# Reshaping a nanobody's interface with a mycobacterial DUF5655 protein

An aspartate sits where a loop runs into a helix on the target, a DUF5655 domain-containing protein from Mycobacteriaceae. The starting nanobody gathered its CDR2 and CDR3 loops around this residue and reached across the neighboring strands.

Target sequence: MTVVDDWQRTCSEFRIEEIWTGVFASGFGEVGDGRSFSFHTEQHRLVVDIYRPRLAGPVPHDEDVVARGSRHLFEIDVTDERSLAAAVRDVVSGLTR

Starting nanobody: QVQLVESGGGSVQAGGSLRLSCAASGQTSSINAIGWFRQAPGKEREGVAALSTRFGGTYYADSVKGRFTVSLDNAKNTVYLQMNSLKPEDTALYYCAASIYPGHLSLREDHYDYWGQGTQVTVSA

Modelled complex:
Amino acid sequence: MTVVDDWQRTCSEFRIEEIWTGVFASGFGEVGDGRSFSFHTEQHRLVVDIYRPRLAGPVPHDEDVVARGSRHLFEIDVTDERSLAAAVRDVVSGLTR
Amino acid sequence: QVQLVESGGGSVQAGGSLRLSCAASGQTSSINAIGWFRQAPGKEREGVAALSTRFGGTYYADSVKGRFTVSLDNAKNTVYLQMNSLKPEDTALYYCAASIYPGHLSLREDHYDYWGQGTQVTVSA
Repeated sequence: MTVVDDWQRTCSEFRIEEIWTGVFASGFGEVGDGRSFSFHTEQHRLVVDIYRPRLAGPVPHDEDVVARGSRHLFEIDVTDERSLAAAVRDVVSGLTR
Repeated sequence: QVQLVESGGGSVQAGGSLRLSCAASGQTSSINAIGWFRQAPGKEREGVAALSTRFGGTYYADSVKGRFTVSLDNAKNTVYLQMNSLKPEDTALYYCAASIYPGHLSLREDHYDYWGQGTQVTVSA
């Protein structure tokens, strides 16, 4: 691994690590700049939390949330992984631009 | 659906210890976190401690840090709250609650989906 490769990996791309589809969809992933995120569906909305980089422990706490957003699930098929992932990416992009 | 039943409450003198149990049943594989909350008379319910059942890790309110410990027995689907060095201000009805969504550990009650009925803890001076 070279220094360039190490830099590129720390500036990695948006990635969903785990995704569970369905009426109660949820999951988590990485923004791509050291921040992580989680998402879930709640009352016909997709809710996303963005967490600070370099967490003190294995799981974020309330104070680690640096951004939160949501969108309506109108026209989104949460049982379809590609549709859900696209919606998650859109919300994360809006919160992290 | 998840059901939660608390036990282990009771009366103790200040400086004493109690261990509360939260037994979970139903779709327990869907549980992501268990939290402990308490409500003293005339006060709002407040988060005390939480444990990630999926990723490990614990989260404590400042008022109980160092005195209370939350732990999990996966074989029994039971989470414990060990309460040491109890004070009269710890007197409250204690609830366990479960969250089924992945995410951060929270001491906010609106992050929890299923609740037990509570077990009373009374600490006398």

All structures and outcomes here came from computational prediction and assessment of the interface, and none was measured. Numbering is sequential along each chain, not an antibody scheme. Residues belong to the nanobody unless marked as the target's. Each design was compared with the working design, the best up to that point.

## S to E at position 106

S106 in CDR3 hydrogen-bonded to that aspartate, target D62. The mutation was computed to be strongly unfavorable, leaving no reliable placement for the nanobody. Glutamate probably set a negative charge against D62 where a hydrogen-bond donor had been.

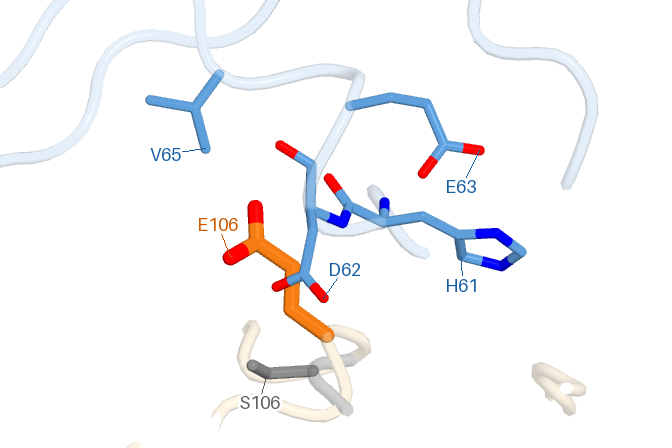
S to E at position 106, overlaid on the earlier pose, with the old side chain gray, the new one orange, and target H61, D62 and E63 blue. Throughout, dashed lines are the polar contacts of just the one model drawn; the text counts only contacts that most of the models share.

## T to V at position 53, Y to K at 101, G to F at 103

T53 in CDR2 had no stable contact. In CDR3, Y101 lay against target F24 and H40, and G103 grazed target S38, Y51 and V59. Together the mutations were computed to be highly unfavorable. No convincing complex emerged, so the cause could not be assigned.

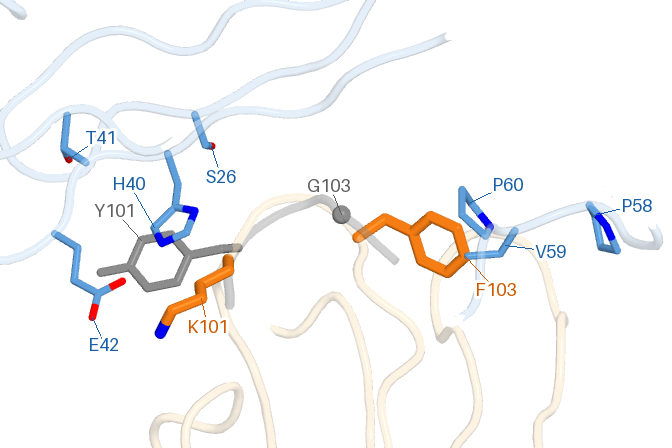
G to F at 103 and Y to K at 101, overlaid on the earlier pose near target H40, E42 and V59.

## T to F at position 58, Y to T at 59, Y to T at 101

In CDR2, T58 made a backbone hydrogen bond with target H61, while Y59 covered target H61 through E63, hydrogen-bonding to both acids. Y101 met target F24 and H40. The computed effect was strongly unfavorable, and the pose became uncertain, perhaps because threonine lacks the reach of either tyrosine.

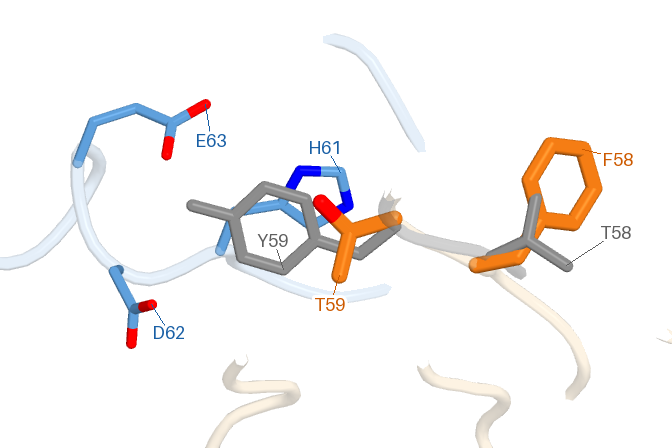
Y to T at 59 and T to F at 58, overlaid on the earlier pose beside target H61, D62 and E63.

## G to F at position 57

G57 in CDR2 only brushed target P58. Phenylalanine was computed to be very unfavorable, with no dependable pose. The loop may need glycine's small size or backbone freedom.

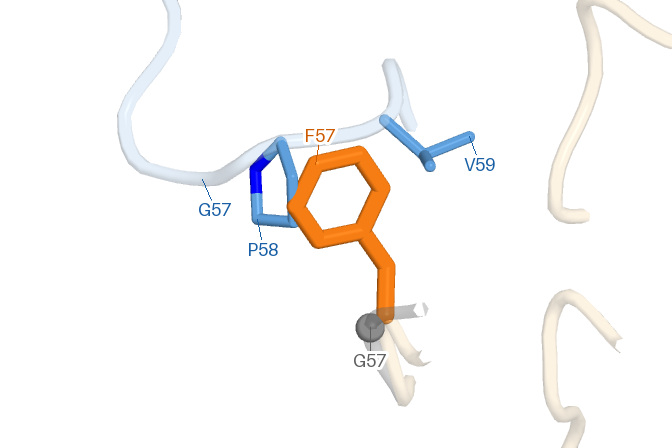
G to F at 57, overlaid on the earlier pose near target P58 and V59.

## R to K at position 54, G to L at 56, Y to N at 59

Within CDR2, R54 rested on target W20, G56 had no regular partner, and Y59 spanned target H61 through E63. This design was computed to be strongly unfavorable and could not be placed reliably. Losing the tyrosine ring or stiffening the loop could have contributed.

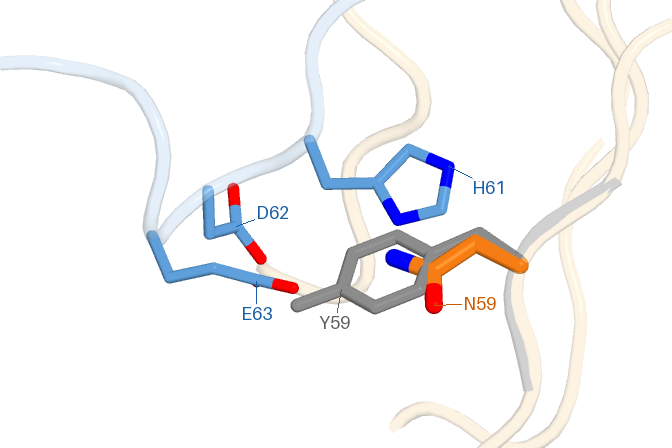
Y to N at 59, overlaid on the earlier pose beside target H61, D62 and E63.

## H to D at position 111

H111 in CDR3 lightly touched target R68. Aspartate was computed to be highly unfavorable. It lay near target D62, which lost its hydrogen bond from Y59, so repulsion probably outweighed any attraction to the arginine.

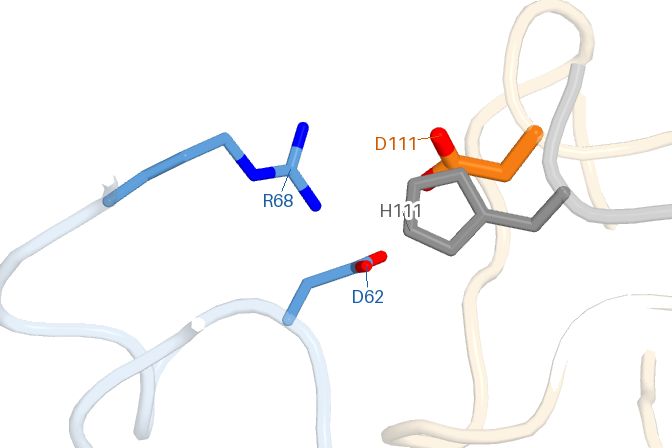
H to D at 111, with target D62 and R68.

## P to Y at position 102, G to F at 103, R to S at 108

In CDR3, P102 sat against target W20, S26 and G27, G103 skimmed the surface, and R108 leaned on target D62. The combination was computed to be favorable and became the working design.

Y102 met target H40 and hydrogen-bonded to target E42, while F103 nestled among target F28, S38, Y51 and P60. S52 gained contact with target V59. In exchange, S108 scarcely reached target D62, Y59 lost its bond to that residue, and H104 lost its backbone bond with target Y51. Filling a largely aromatic patch plausibly paid for these losses, although no mutation was isolated and F103 had also appeared in an unfavorable combination.

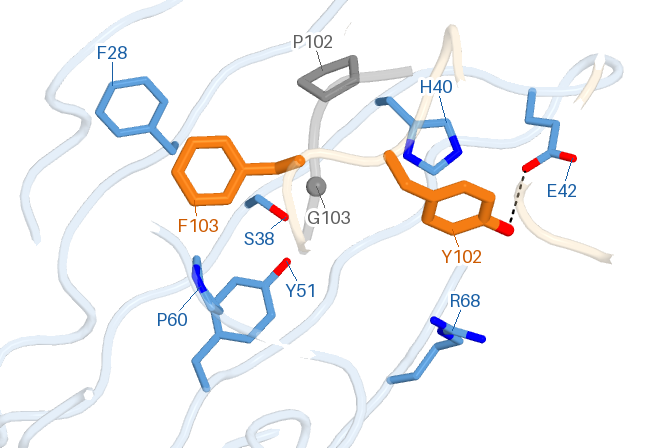
P to Y at 102 and G to F at 103 near target F28, H40, E42 and Y51, with the old nanobody overlaid on the new pose.

## S to H at position 52, F to P at 55, Y to E at 101

S52 and F55 in CDR2 touched target V59, F55 also reached target F28, and Y101 met target F24 and H40. Their replacement was computed to be strongly unfavorable, leaving the pose unresolved. Proline removed an aromatic ring, and glutamate may have repelled target E42.

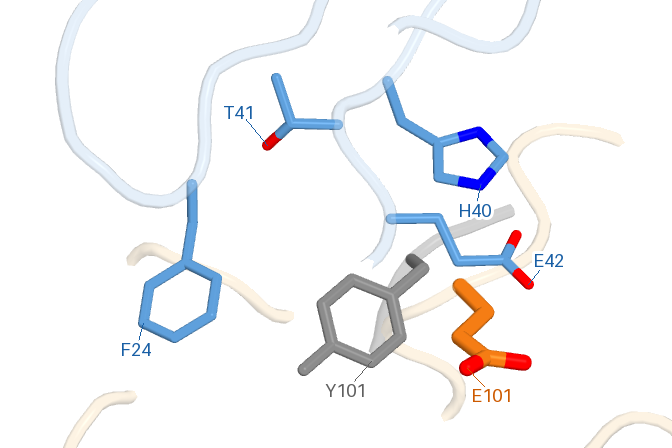
Y to E at 101, with target F24, H40 and E42.

## G to S at position 57

G57 still grazed target P58. Serine was computed to be unfavorable. It contacted target V59 and F55 gained target P58, but S52 left target V59, F55 left target F28, and T58 lost its backbone bond. Even a small side chain seemed to disturb CDR2.

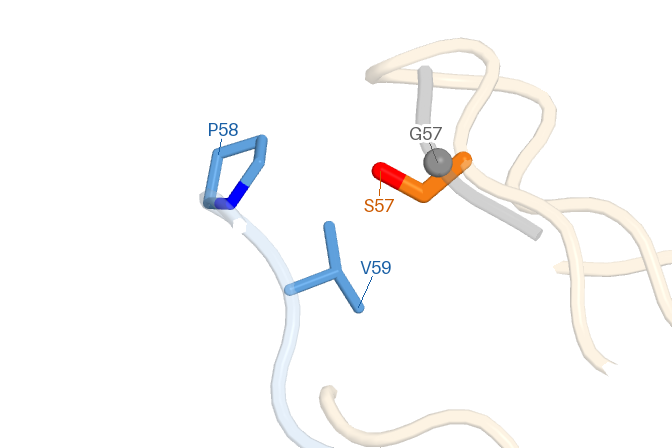
G to S at 57, with target P58 and V59.

## S to F at position 29, A to S at 33, Y to K at 101

S29 and A33 in CDR1 made no lasting contacts, while Y101 rested on target F24 and H40. The result was computed to be favorable, and all three mutations were carried forward.

K101 stayed against target H40 and formed a salt bridge with target E42, while H104 stopped packing against target D62. F29 and S33 remained off the interface. The charge pair is the likeliest explanation, but lysine was never tested alone, and its earlier appearance in an unfavorable design suggests that context mattered.

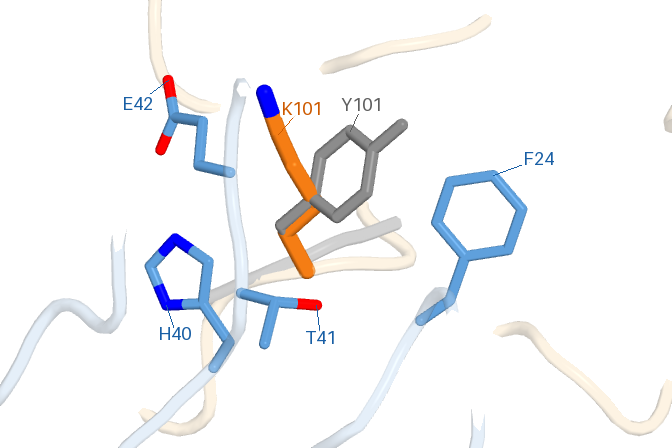
Y to K at 101, with target F24, H40 and E42.

## Y to K at position 102, F to S at 103, H to N at 104

Y102 touched target H40, and F103 filled the aromatic patch. H104 hydrogen-bonded to target Y51 and lay among target P60, H61 and V65. Computed to be very unfavorable, the design had no trustworthy pose. Removing three adjacent rings probably stripped away much of CDR3's packing surface.

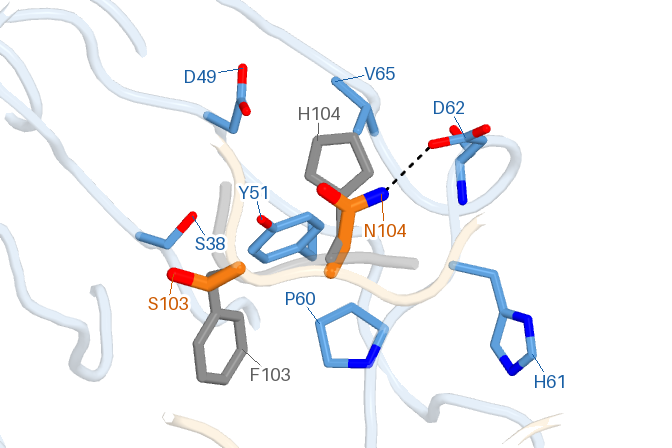
H to N at 104 and F to S at 103, with target S38, Y51 and P60.

## Y to Q at position 59, Y to L at 102, H to L at 104

Y59 hydrogen-bonded to target E63 and H104 to target Y51, while Y102 met target H40. These mutations were computed to be strongly unfavorable. Q59 kept only target H61, L102 lost contact, and L104 touched target Y51 and P60 without a hydrogen bond. The K101 salt bridge and the T58 and L107 backbone bonds also disappeared, suggesting widespread loosening in the model.

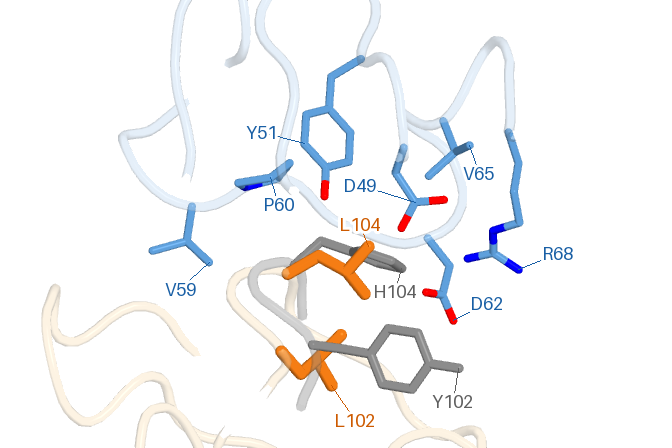
H to L at 104 and Y to L at 102, with target Y51, P60 and R68.

## Y to P at position 59, L to F at 105, S to G at 108

Y59 lay along target H61 through E63, and S108 grazed target D62. L105 in CDR3 rested on target V59 and H61, pairing backbone to backbone with target P60 and D62. The computed outcome was highly unfavorable, with no settled pose. Proline may have distorted CDR2, or phenylalanine crowded the backbone pairing.

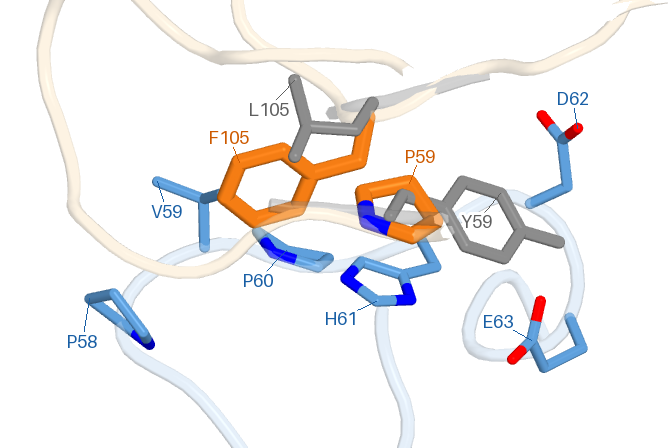
L to F at 105 and Y to P at 59, overlaid on the earlier pose along target P58 through E63.

## K to L at position 101, L to K at 105, S to Y at 106

K101 paired with target E42, L105 covered target V59 and H61, and S106 bonded to target D62. This set was computed to be strongly unfavorable and gave no credible complex. Each swap plausibly mismatched its site, by removing a paired charge, burying a new one or adding bulk.

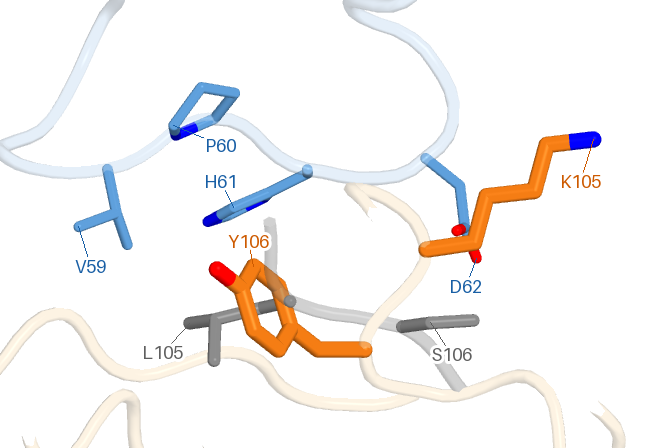
L to K at 105 and S to Y at 106, overlaid on the earlier pose along target V59 through D62.

## R to Y at position 54, G to R at 56, L to Y at 107

R54 now only brushed target W20, G56 had no partner, and L107 in CDR3 made a backbone hydrogen bond with target D62. The design was computed to be very unfavorable. Y54 reached target F28, R56 found no partner, and Y107 hardly touched target D62. CDR3 gained contacts with target F24, S26 and H40, but T58 and Y59 lost their bonds to target H61 and E63. The gains apparently could not replace that polar network.

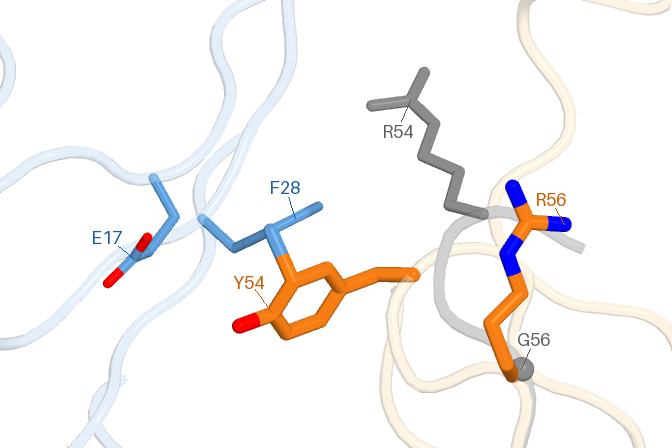
R to Y at 54 and G to R at 56 near target E17 and F28, with the old nanobody overlaid on the new pose.

## S to N at position 99

S99 in CDR3 had no consistent target contact. Asparagine was computed to be favorable and joined the working design. It made no stable contact either, while Y59 lost packing against target E63 and L107 lost its backbone bond. The contacts did not explain the gain.

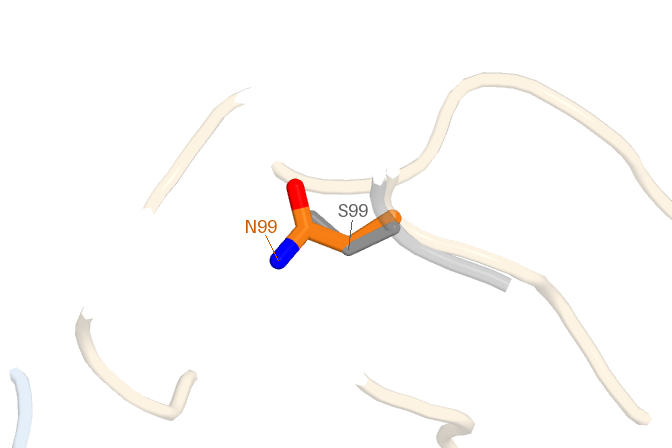
S to N at 99, with no target residue close enough to draw.

## S to D at position 52, G to F at 57, H to Y at 104

S52 touched target V59, G57 skimmed target P58, and H104 hydrogen-bonded to target Y51. The mutations were computed to be strongly unfavorable. D52 kept target V59, F57 covered target P58 and V59, and Y104 traded the Y51 bond for one to target R68. T58 lost its backbone bond, as with S57, which made the missing glycine a reasonable suspect.

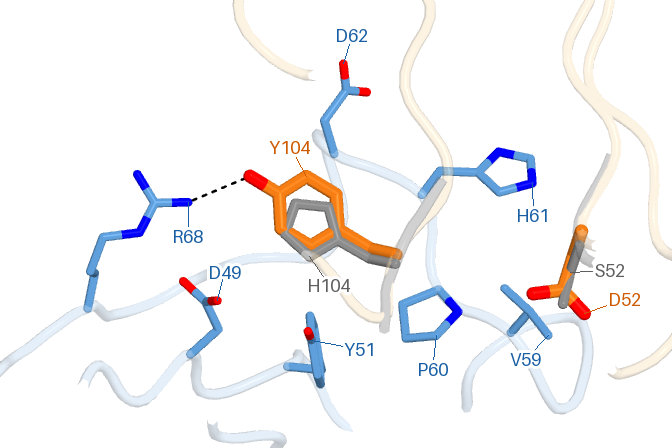
H to Y at 104 and S to D at 52, with target Y51, V59 and R68.

## Y to F at position 102, L to S at 105, L to I at 107

Y102 met target H40, L105 covered target V59 and H61, and L107 grazed target D62. The effect was computed to be highly unfavorable. F102 kept its contact, while I107 had none. S105 preserved the backbone pairing and hydrogen-bonded to target H61, but gave up leucine's nonpolar packing, probably the main cost.

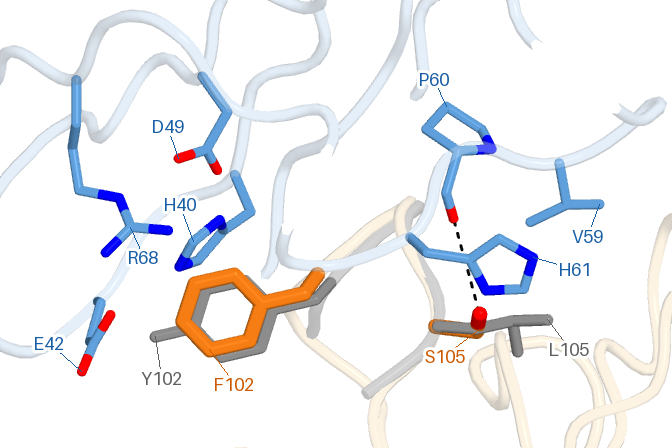
L to S at 105 and Y to F at 102, with target H40, V59 and H61.

## K to P at position 101, Y to W at 102, F to I at 103

K101 paired with target E42, Y102 touched target H40, and F103 occupied the aromatic patch. This design was computed to be unfavorable. W102 additionally reached target V47 and R68, but P101 lost the salt bridge, I103 kept only target S38, and H104 left target V65. The larger ring seemingly did not compensate.

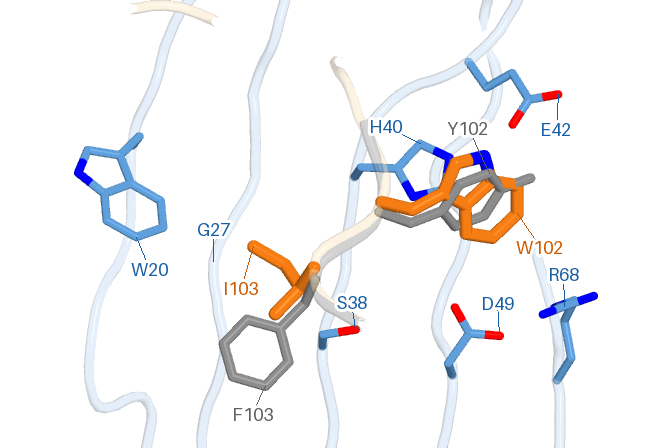
F to I at 103 and Y to W at 102, with target S38, H40 and R68.

## What the target wants from a binder

The best design was the one that introduced N99, which also carried F29, S33, K101, Y102, F103 and S108. It was computed to be far more favorable than the start, with a confidently predicted interface.

Final nanobody: QVQLVESGGGSVQAGGSLRLSCAASGQTFSINSIGWFRQAPGKEREGVAALSTRFGGTYYADSVKGRFTVSLDNAKNTVYLQMNSLKPEDTALYYCAANIKYFHLSLSEDHYDYWGQGTQVTVSA

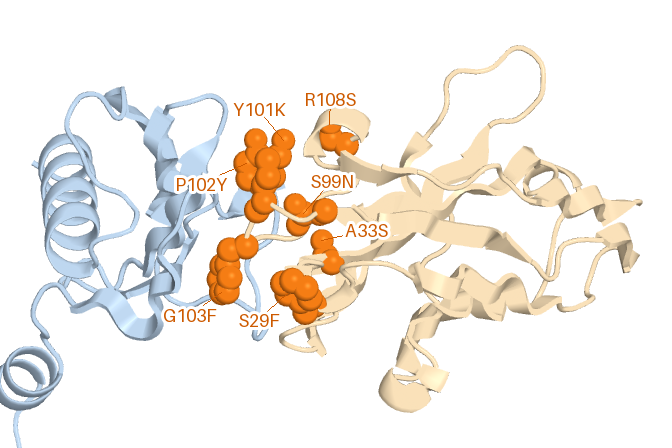
The final complex, with the target pale blue, the nanobody pale orange and the mutated side chains as orange spheres.

Along target V59 through E63, the predictions favored leucine at 105 for nonpolar packing beside its backbone pairing, a small hydrogen-bond donor at 106, tyrosine at 59 and an intact backbone bond at 58. Over the strands, they favored lysine at 101 facing target E42, an aromatic ring at 102 on target H40, phenylalanines at 55 and 103 against target F28, and histidine at 104 bonded to target Y51. Most of these preferences were inferred from combined mutations, whereas asparagine at 99 helped alone, for reasons unexplained.

The predictions most directly disfavored acidic side chains near target D62 and replacement of glycine at 57. Designs that gained contacts while giving up the backbone bond to target H61 also fared poorly.